User: The target is a DUF2262 domain-containing protein from Bacteroidota: MGILDIFKKPTIIEDDFFGKLRFRKTNDSENSYFEGKGLFGPTGKEIEFIIKGKESGPELKQKEFYNWVQENYRELITRLTPLVEEEFGNWKESFKIKNFDKEFKLVGITIPRHCKTTMEWDISFDTIHDENHQVTVDFIGKEPQGVLIDG
The starting minibinder is: MTLEELIELIRSVLRARGFSDVEYDFDEETQVLEFRASNNERDPDRRRLLELAFFLDRPGSDVIDDVGNYKNPGRVAMRVRRLIERYREEQ

In silico complex, binder last:
Amino acid sequence: MGILDIFKKPTIIEDDFFGKLRFRKTNDSENSYFEGKGLFGPTGKEIEFIIKGKESGPELKQKEFYNWVQENYRELITRLTPLVEEEFGNWKESFKIKNFDKEFKLVGITIPRHCKTTMEWDISFDTIHDENHQVTVDFIGKEPQGVLIDG
Amino acid sequence: MTLEELIELIRSVLRARGFSDVEYDFDEETQVLEFRASNNERDPDRRRLLELAFFLDRPGSDVIDDVGNYKNPGRVAMRVRRLIERYREEQ
Repeated sequence: MGILDIFKKPTIIEDDFFGKLRFRKTNDSENSYFEGKGLFGPTGKEIEFIIKGKESGPELKQKEFYNWVQENYRELITRLTPLVEEEFGNWKESFKIKNFDKEFKLVGITIPRHCKTTMEWDISFDTIHDENHQVTVDFIGKEPQGVLIDG
Repeated sequence: MTLEELIELIRSVLRARGFSDVEYDFDEETQVLEFRASNNERDPDRRRLLELAFFLDRPGSDVIDDVGNYKNPGRVAMRVRRLIERYREEQ
């Protein structure tokens, strides 16, 4: 599969939970995924989905995982905050997040293919503190593992 | 944002993900911007190669092609698409 595929029509499905999704096939079928957008309840804002999976569509456990993330969002933010503060350092007057929702905007989530208690997944934020970069926090279950800033 | 600035931001995204060798091409006639990113690993089992292509003038048309062992191409795609959308909006 190569660059000439940019002229091919994408595979689109309509999922009753996630809405309109675009399927992306990869050479290793274990890494294929869907792209979509949807409302994230805790913030009331639209985010982008990366839903790892095969062409048959999202599975029930992935829909349950997304709901679990929404139900636990505030705890997840509490857990990840110290890591983000450490990553930004203290050169901004001992950098502390004063109001997470005003300073960081959740914009994306990767929903793992195998939704187990040890599943690896991540979320990404835009931030007022670095407009040219995006902040990604990786998780295993509820435990944040690290922060990557790129952009 | 200029095209040169967009390209450097995309290279930064790719380099942060371990792709140390990033080549690009822009075809002004078709408006296709493409990247070829490699971690320069010689062992086929550890080699990562990612190919990206986007229309700069049209939303929704893009290609992400993982030719190697990179397990998270969707994250890269999402970030790069956001940068390209910002570029389009600023034109």

Advisor: The structures and outcomes that follow are a model's predictions, plausible but untested by experiment.

User: In the first round, does F55L/G68E weaken or strengthen the binder's grip?

Advisor: It strengthens the predicted grip and becomes the reference. On strand 3, Leu55 rests against target Phe7 as Phe55 did, while Glu68, in a loop, finds no lasting partner. Binder Thr30 and Val63 newly reach target Ile3 and Phe7, so this hydrophobic patch may fit better, though neither mutation can be credited alone.

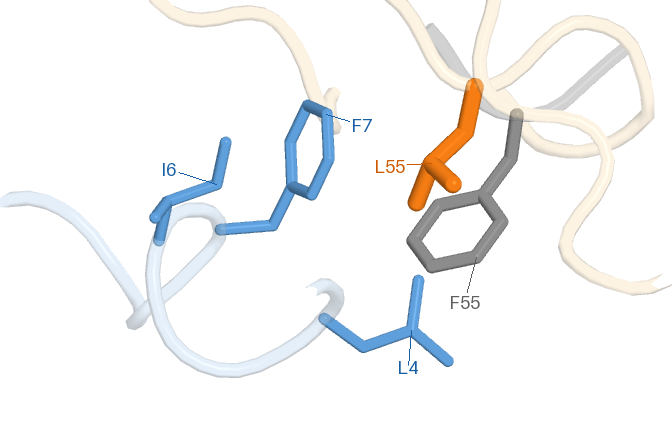
F55L beside target Ile6 and Phe7, with old side chains gray, new ones orange and target residues blue. Throughout, dashed lines are the polar contacts of just the one model drawn; the discussion ignores those that don't recur across predictions.

User: Is binding enhanced by Y70M/M78F?

Advisor: No, predicted binding is diminished. Loop residue 70 keeps its backbone hydrogen bond to target Asn31. On helix 2, Phe78 adds target Val107 and Gly108 to methionine's contacts with Glu48 and Ile50. However, binder Asp66 loses its hydrogen bond to target Asn27, and target Ile3 and Phe7 lose contacts. The rigid ring may shift the binder.

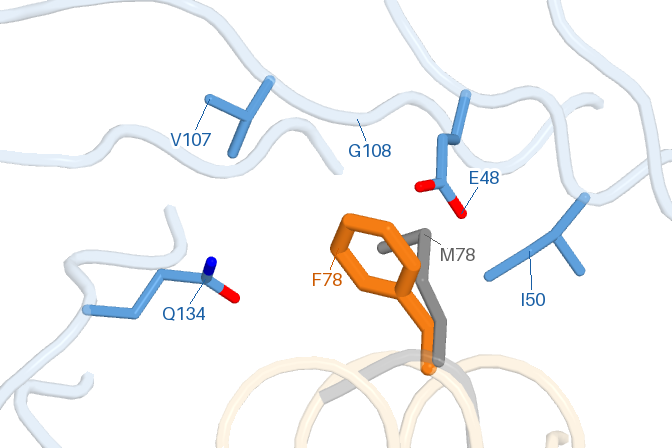
M78F with target Glu48, Ile50, Val107 and Gly108.

User: Does R17N/N72H compromise binding?

Advisor: No, it's a large predicted improvement and the new reference. The mutated sites don't explain it: helix 1 gives up Arg17's salt bridge to target Asp150 and its packing on Leu148, and loop residue 72 loses a hydrogen bond to target Lys52. The gain may come from elsewhere, since binder Leu9 reaches target Asn132, and binder Arg81 pairs with target Glu48 and escapes the like charge of Arg24.

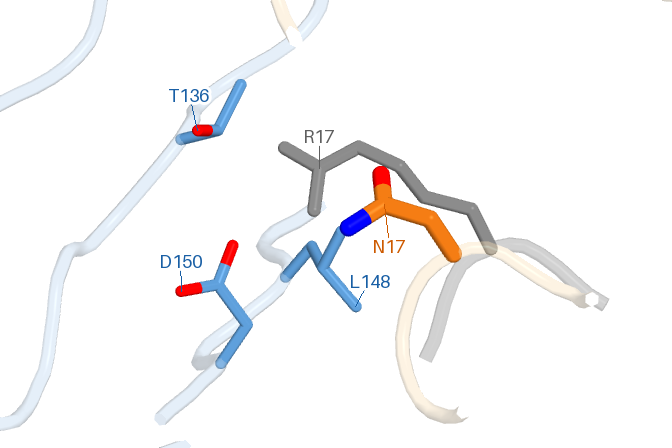
R17N near target Leu148 and Asp150.

User: Is K71H/R75K harmful or helpful?

Advisor: Very harmful, the model suggests. In the loop, His71 gains a hydrogen bond to target Asn31 but loses lysine's salt bridge to Glu120. On helix 2, Arg75 paired with target Asp122 and lay against Thr136, whereas Lys75 only grazes them. Positive charge may not suffice without arginine's reach and broad tip.

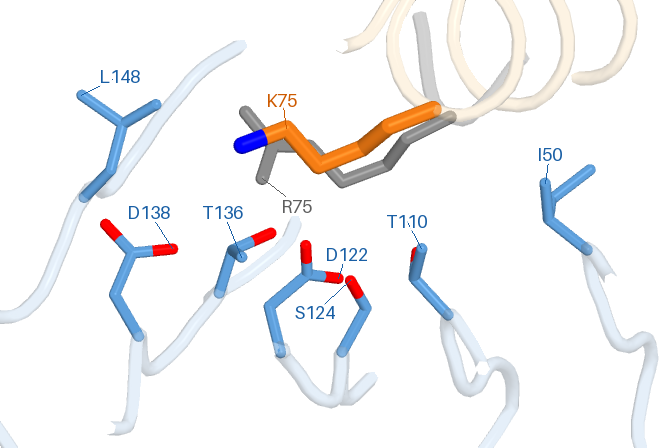
R75K among target Thr110, Asp122 and Thr136.

User: Is R79N/R81S worse at binding than the reference?

Advisor: Yes, far worse in the prediction. Both sit on helix 2. Arg79 formed a salt bridge with target Asp150 and hydrogen bonds to the backbone there and at Asn132. Asn79 manages only a hydrogen bond to Asp150 and packing on Gln134, while Ser81 loses the bridge to target Glu48. Short, neutral side chains seem poorly suited to this acidic surface.

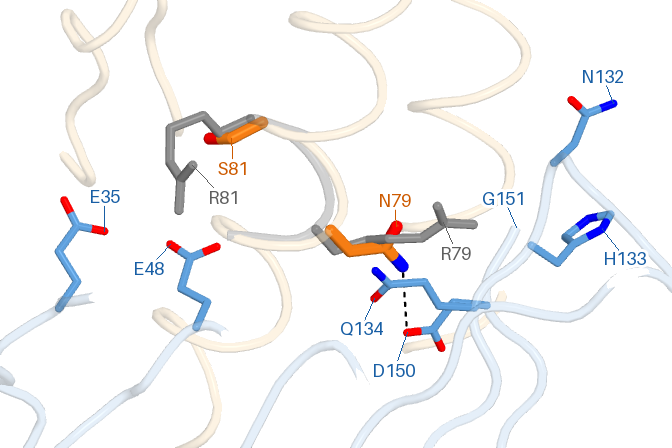
R79N/R81S with target Glu48, Asn132, Gln134 and Asp150.

User: Should R75E/R79N bind worse than the reference?

Advisor: Yes, it is expected to bind far worse, and the model cannot place it reliably. The arginines that paired with target Asp122 and Asp150 are gone, and Glu75 would probably be repelled by Asp122.

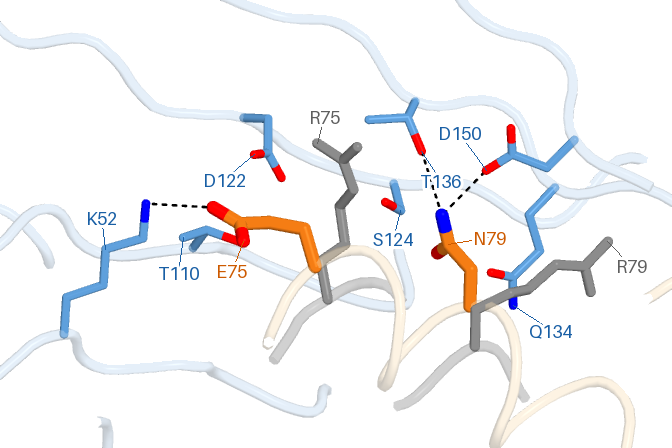
R75E/R79N near target Asp122, Gln134 and Asp150.

User: Does V13I/R75L weaken or strengthen the grip?

Advisor: It greatly weakens the modelled grip. On helix 1, Ile13 still touches target Asp150 and adds Gly151. Leu75 merely brushes target Asp122 and cannot form a salt bridge, which is the likelier cause given the other replacements of binder Arg75.

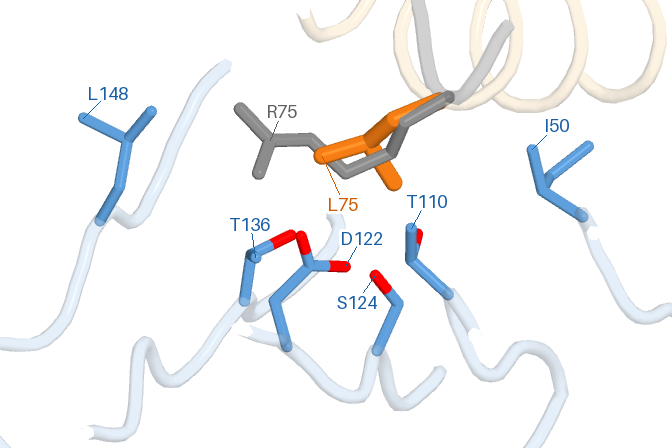
R75L with target Ile50, Asp122, Ser124 and Thr136.

User: Is binding enhanced by R75M/R79M?

Advisor: No, predicted binding is sharply diminished, with no dependable bound arrangement. Methionine is long and flexible but uncharged, so length alone apparently cannot replace the salt bridges to target Asp122 and Asp150.

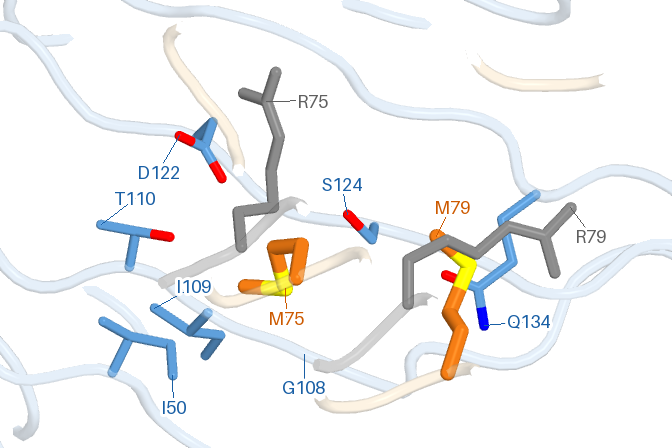
R75M/R79M near target Asp122, Ser124 and Gln134.

User: Does S61A/D65V compromise binding?

Advisor: No, it roughly matches the reference in the prediction and isn't kept. On strand 4, Ala61 loses serine's backbone hydrogen bond to target Arg24, and residue 65 is only marginally in contact either way. New contacts, including binder Ile64 against target Thr26, may compensate.

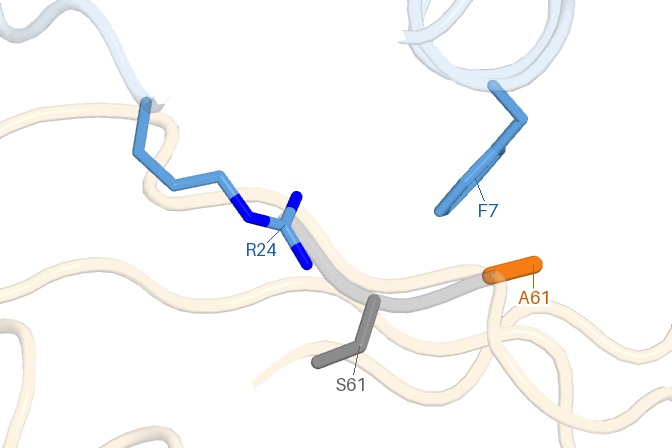
S61A beside target Phe7 and Arg24.

User: Is V32L/V67G harmful or helpful?

Advisor: Harmful, by the model's estimate. On strand 2, Val32 touched target Ile3 and Phe7, but Leu32 keeps only Ile3. Gly67 loses a backbone hydrogen bond to target Asn27, perhaps because glycine loosens the loop.

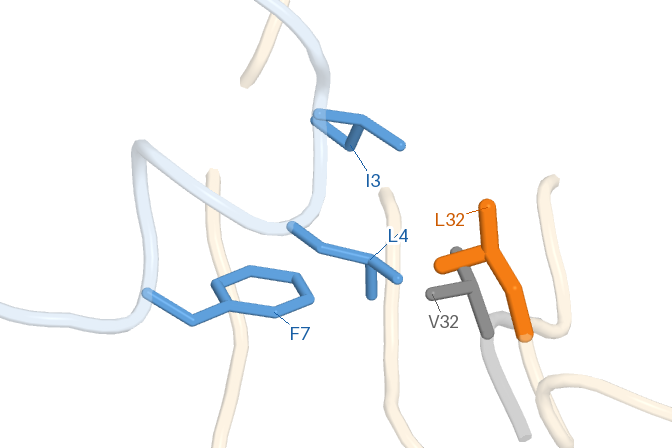
V32L with target Ile3, Leu4 and Phe7.

User: Is P73A/R79K worse at binding?

Advisor: Yes, it's predicted to be worse. Early in helix 2, alanine makes as little contact as proline did. Lys79 gains a hydrogen bond to target Thr136 but loses the Asp150 salt bridge and the bonds to the target's backbone. Lysine probably cannot bridge as many partners as arginine.

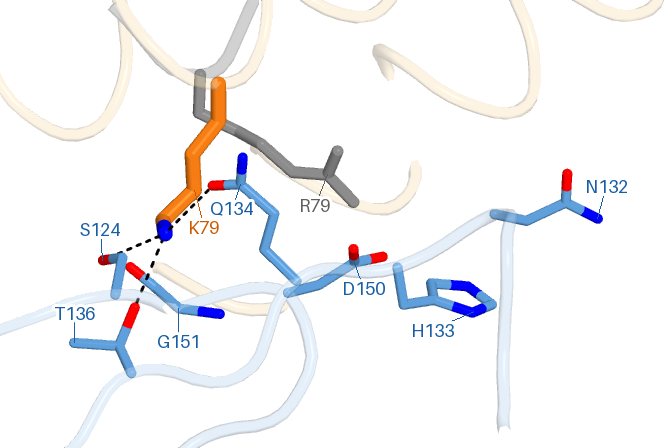
R79K among target Asn132, Thr136 and Asp150.

User: Should L9K/P73R bind worse than the reference?

Advisor: Yes, far worse, according to the model. On helix 1, Lys9 loses leucine's packing against target Asn132 and Gly151. Arg73 gains contacts with target Thr26, Asn31 and Tyr33, yet binder Arg79 loses its bonds to the target's backbone. Either mutation might displace the binder.

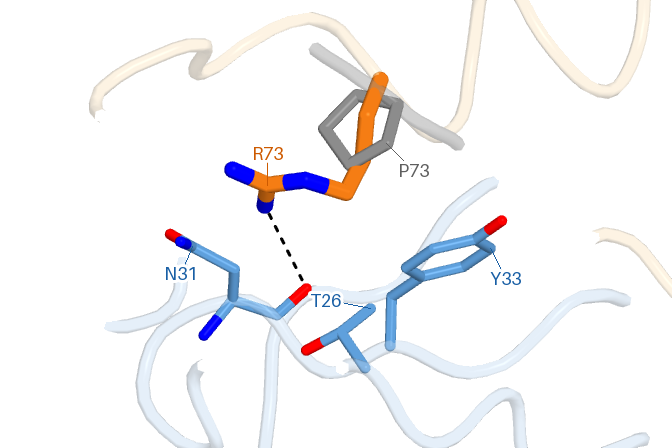
P73R with target Thr26, Asn31 and Tyr33.

User: Does V13A/R86K weaken or strengthen the grip?

Advisor: It weakens the computed grip. Ala13 still touches target Asp150, though nearby binder Leu9 leaves target Gly151. Late in helix 2, Lys86 keeps a hydrogen bond to target Asn132 but loses the one to Glu131's backbone, plausibly because it has fewer donor groups than arginine.

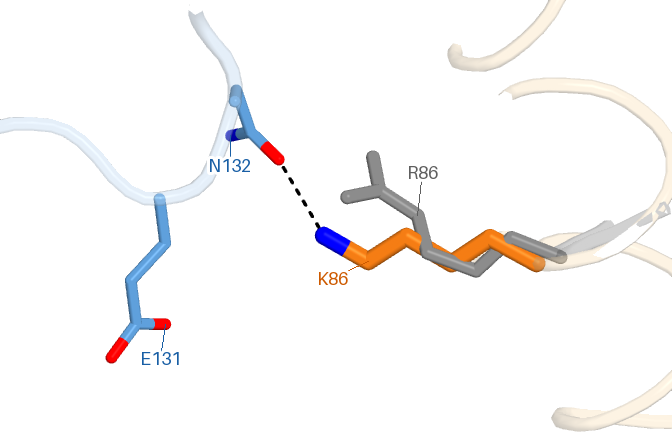
R86K beside target Glu131 and Asn132.

User: Is binding enhanced by Y70Q/R81Y?

Advisor: No, it is greatly diminished in the prediction, and the binder's placement is uncertain. Tyr81 cannot reproduce the salt bridge to target Glu48. Tyr70 bonded to target Asn31 through its backbone, so any role for its ring is unclear.

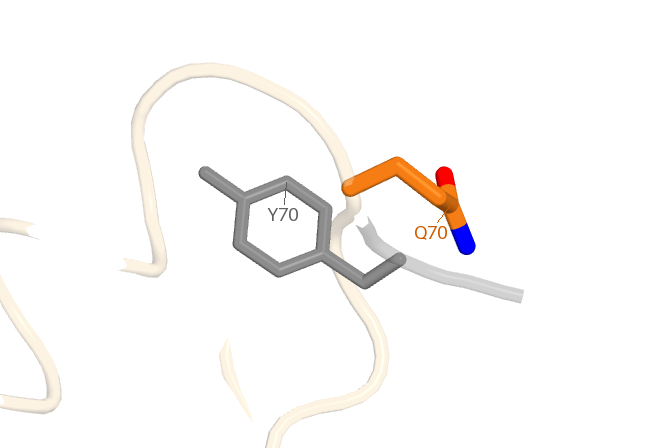
Y70Q, with no target residue close enough to draw.

User: Does D62N/P73V compromise binding?

Advisor: No, it's a predicted improvement and becomes the reference. On strand 4, Asn62 trades salt bridges with target Arg22 and Arg24 for a hydrogen bond to Ile6's backbone. Val73 settles against target Asn31, which proline only skimmed. Binder Ala53 also reaches target Phe7, and binder Val63 reaches Thr26 and Tyr33, so closer packing may outweigh the lost charge pairs.

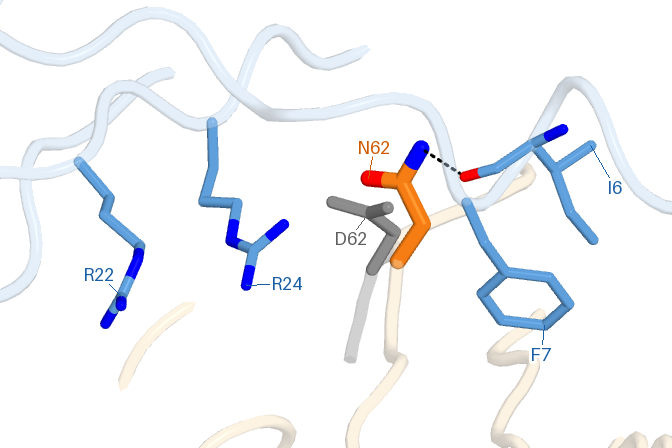
D62N with target Ile6, Phe7, Arg22 and Arg24.

User: Is S61L/R82Y harmful or helpful?

Advisor: Very harmful, it appears, and the model finds no convincing way to seat it. Ser61 hydrogen-bonded to target Arg24, while Arg82 on helix 2 bridged target Glu48 and Asp126 and lay against Val107. Alanine was tolerated at 61 in an earlier pair, which points to leucine's bulk or the missing arginine.

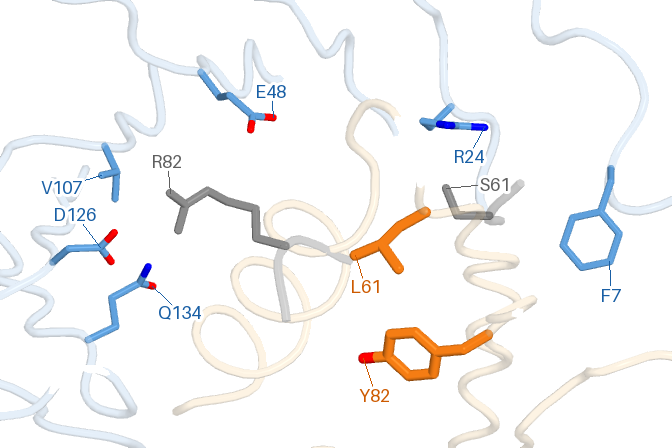
S61L/R82Y laid onto the reference's pose, with target Arg24, Glu48, Val107 and Asp126.

User: Which design is best overall?

Advisor: The one carrying R17N/F55L/D62N/G68E/N72H/P73V, predicted to bind far better than the start: MTLEELIELIRSVLRANGFSDVEYDFDEETQVLEFRASNNERDPDRRRLLELAFLLDRPGSNVIDDVENYKHVGRVAMRVRRLIERYREEQ

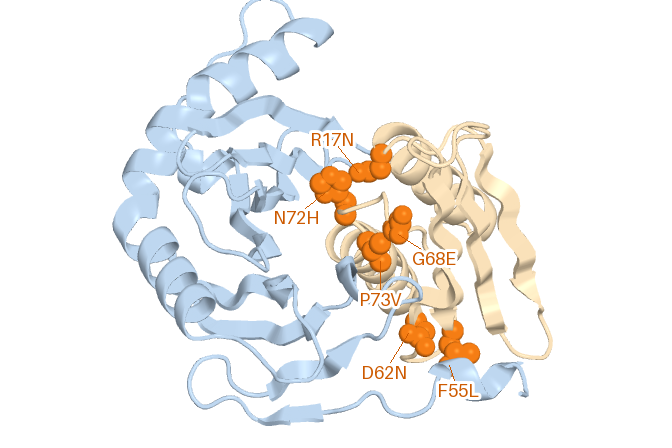
The final complex, with the target pale blue, the binder pale orange and mutated side chains as orange spheres.

User: What does this target want from a binder?

Advisor: The predictions chiefly favor arginines along the binder's helix 2: Arg75 for target Asp122, Arg79 for Asp150, Arg81 for Glu48, Arg82 for Glu48 and Asp126, and Arg86 for Glu131 and Asn132. Every variant replacing one fared worse, even with lysine, although mutations always came in pairs.

They also favor modest nonpolar side chains: binder Val32, Ala53 and Leu55 on target Phe7, binder Leu9 and Val13 on the target's Asp150–Gly151 end, binder Val73 on target Asn31, and binder Met78 on target Ile50. Strand 4 and the following loop supply hydrogen bonds to target Ile6, Arg24, Asn27 and Asn31, with binder Lys71 pairing with target Glu120.

The predictions argue against neutral or acidic replacements for those arginines and, more tentatively, against bulk at binder positions 61, 73 and 78, lysine at 9 and glycine at 67. Salt bridges from binder positions 17 and 62 appear dispensable.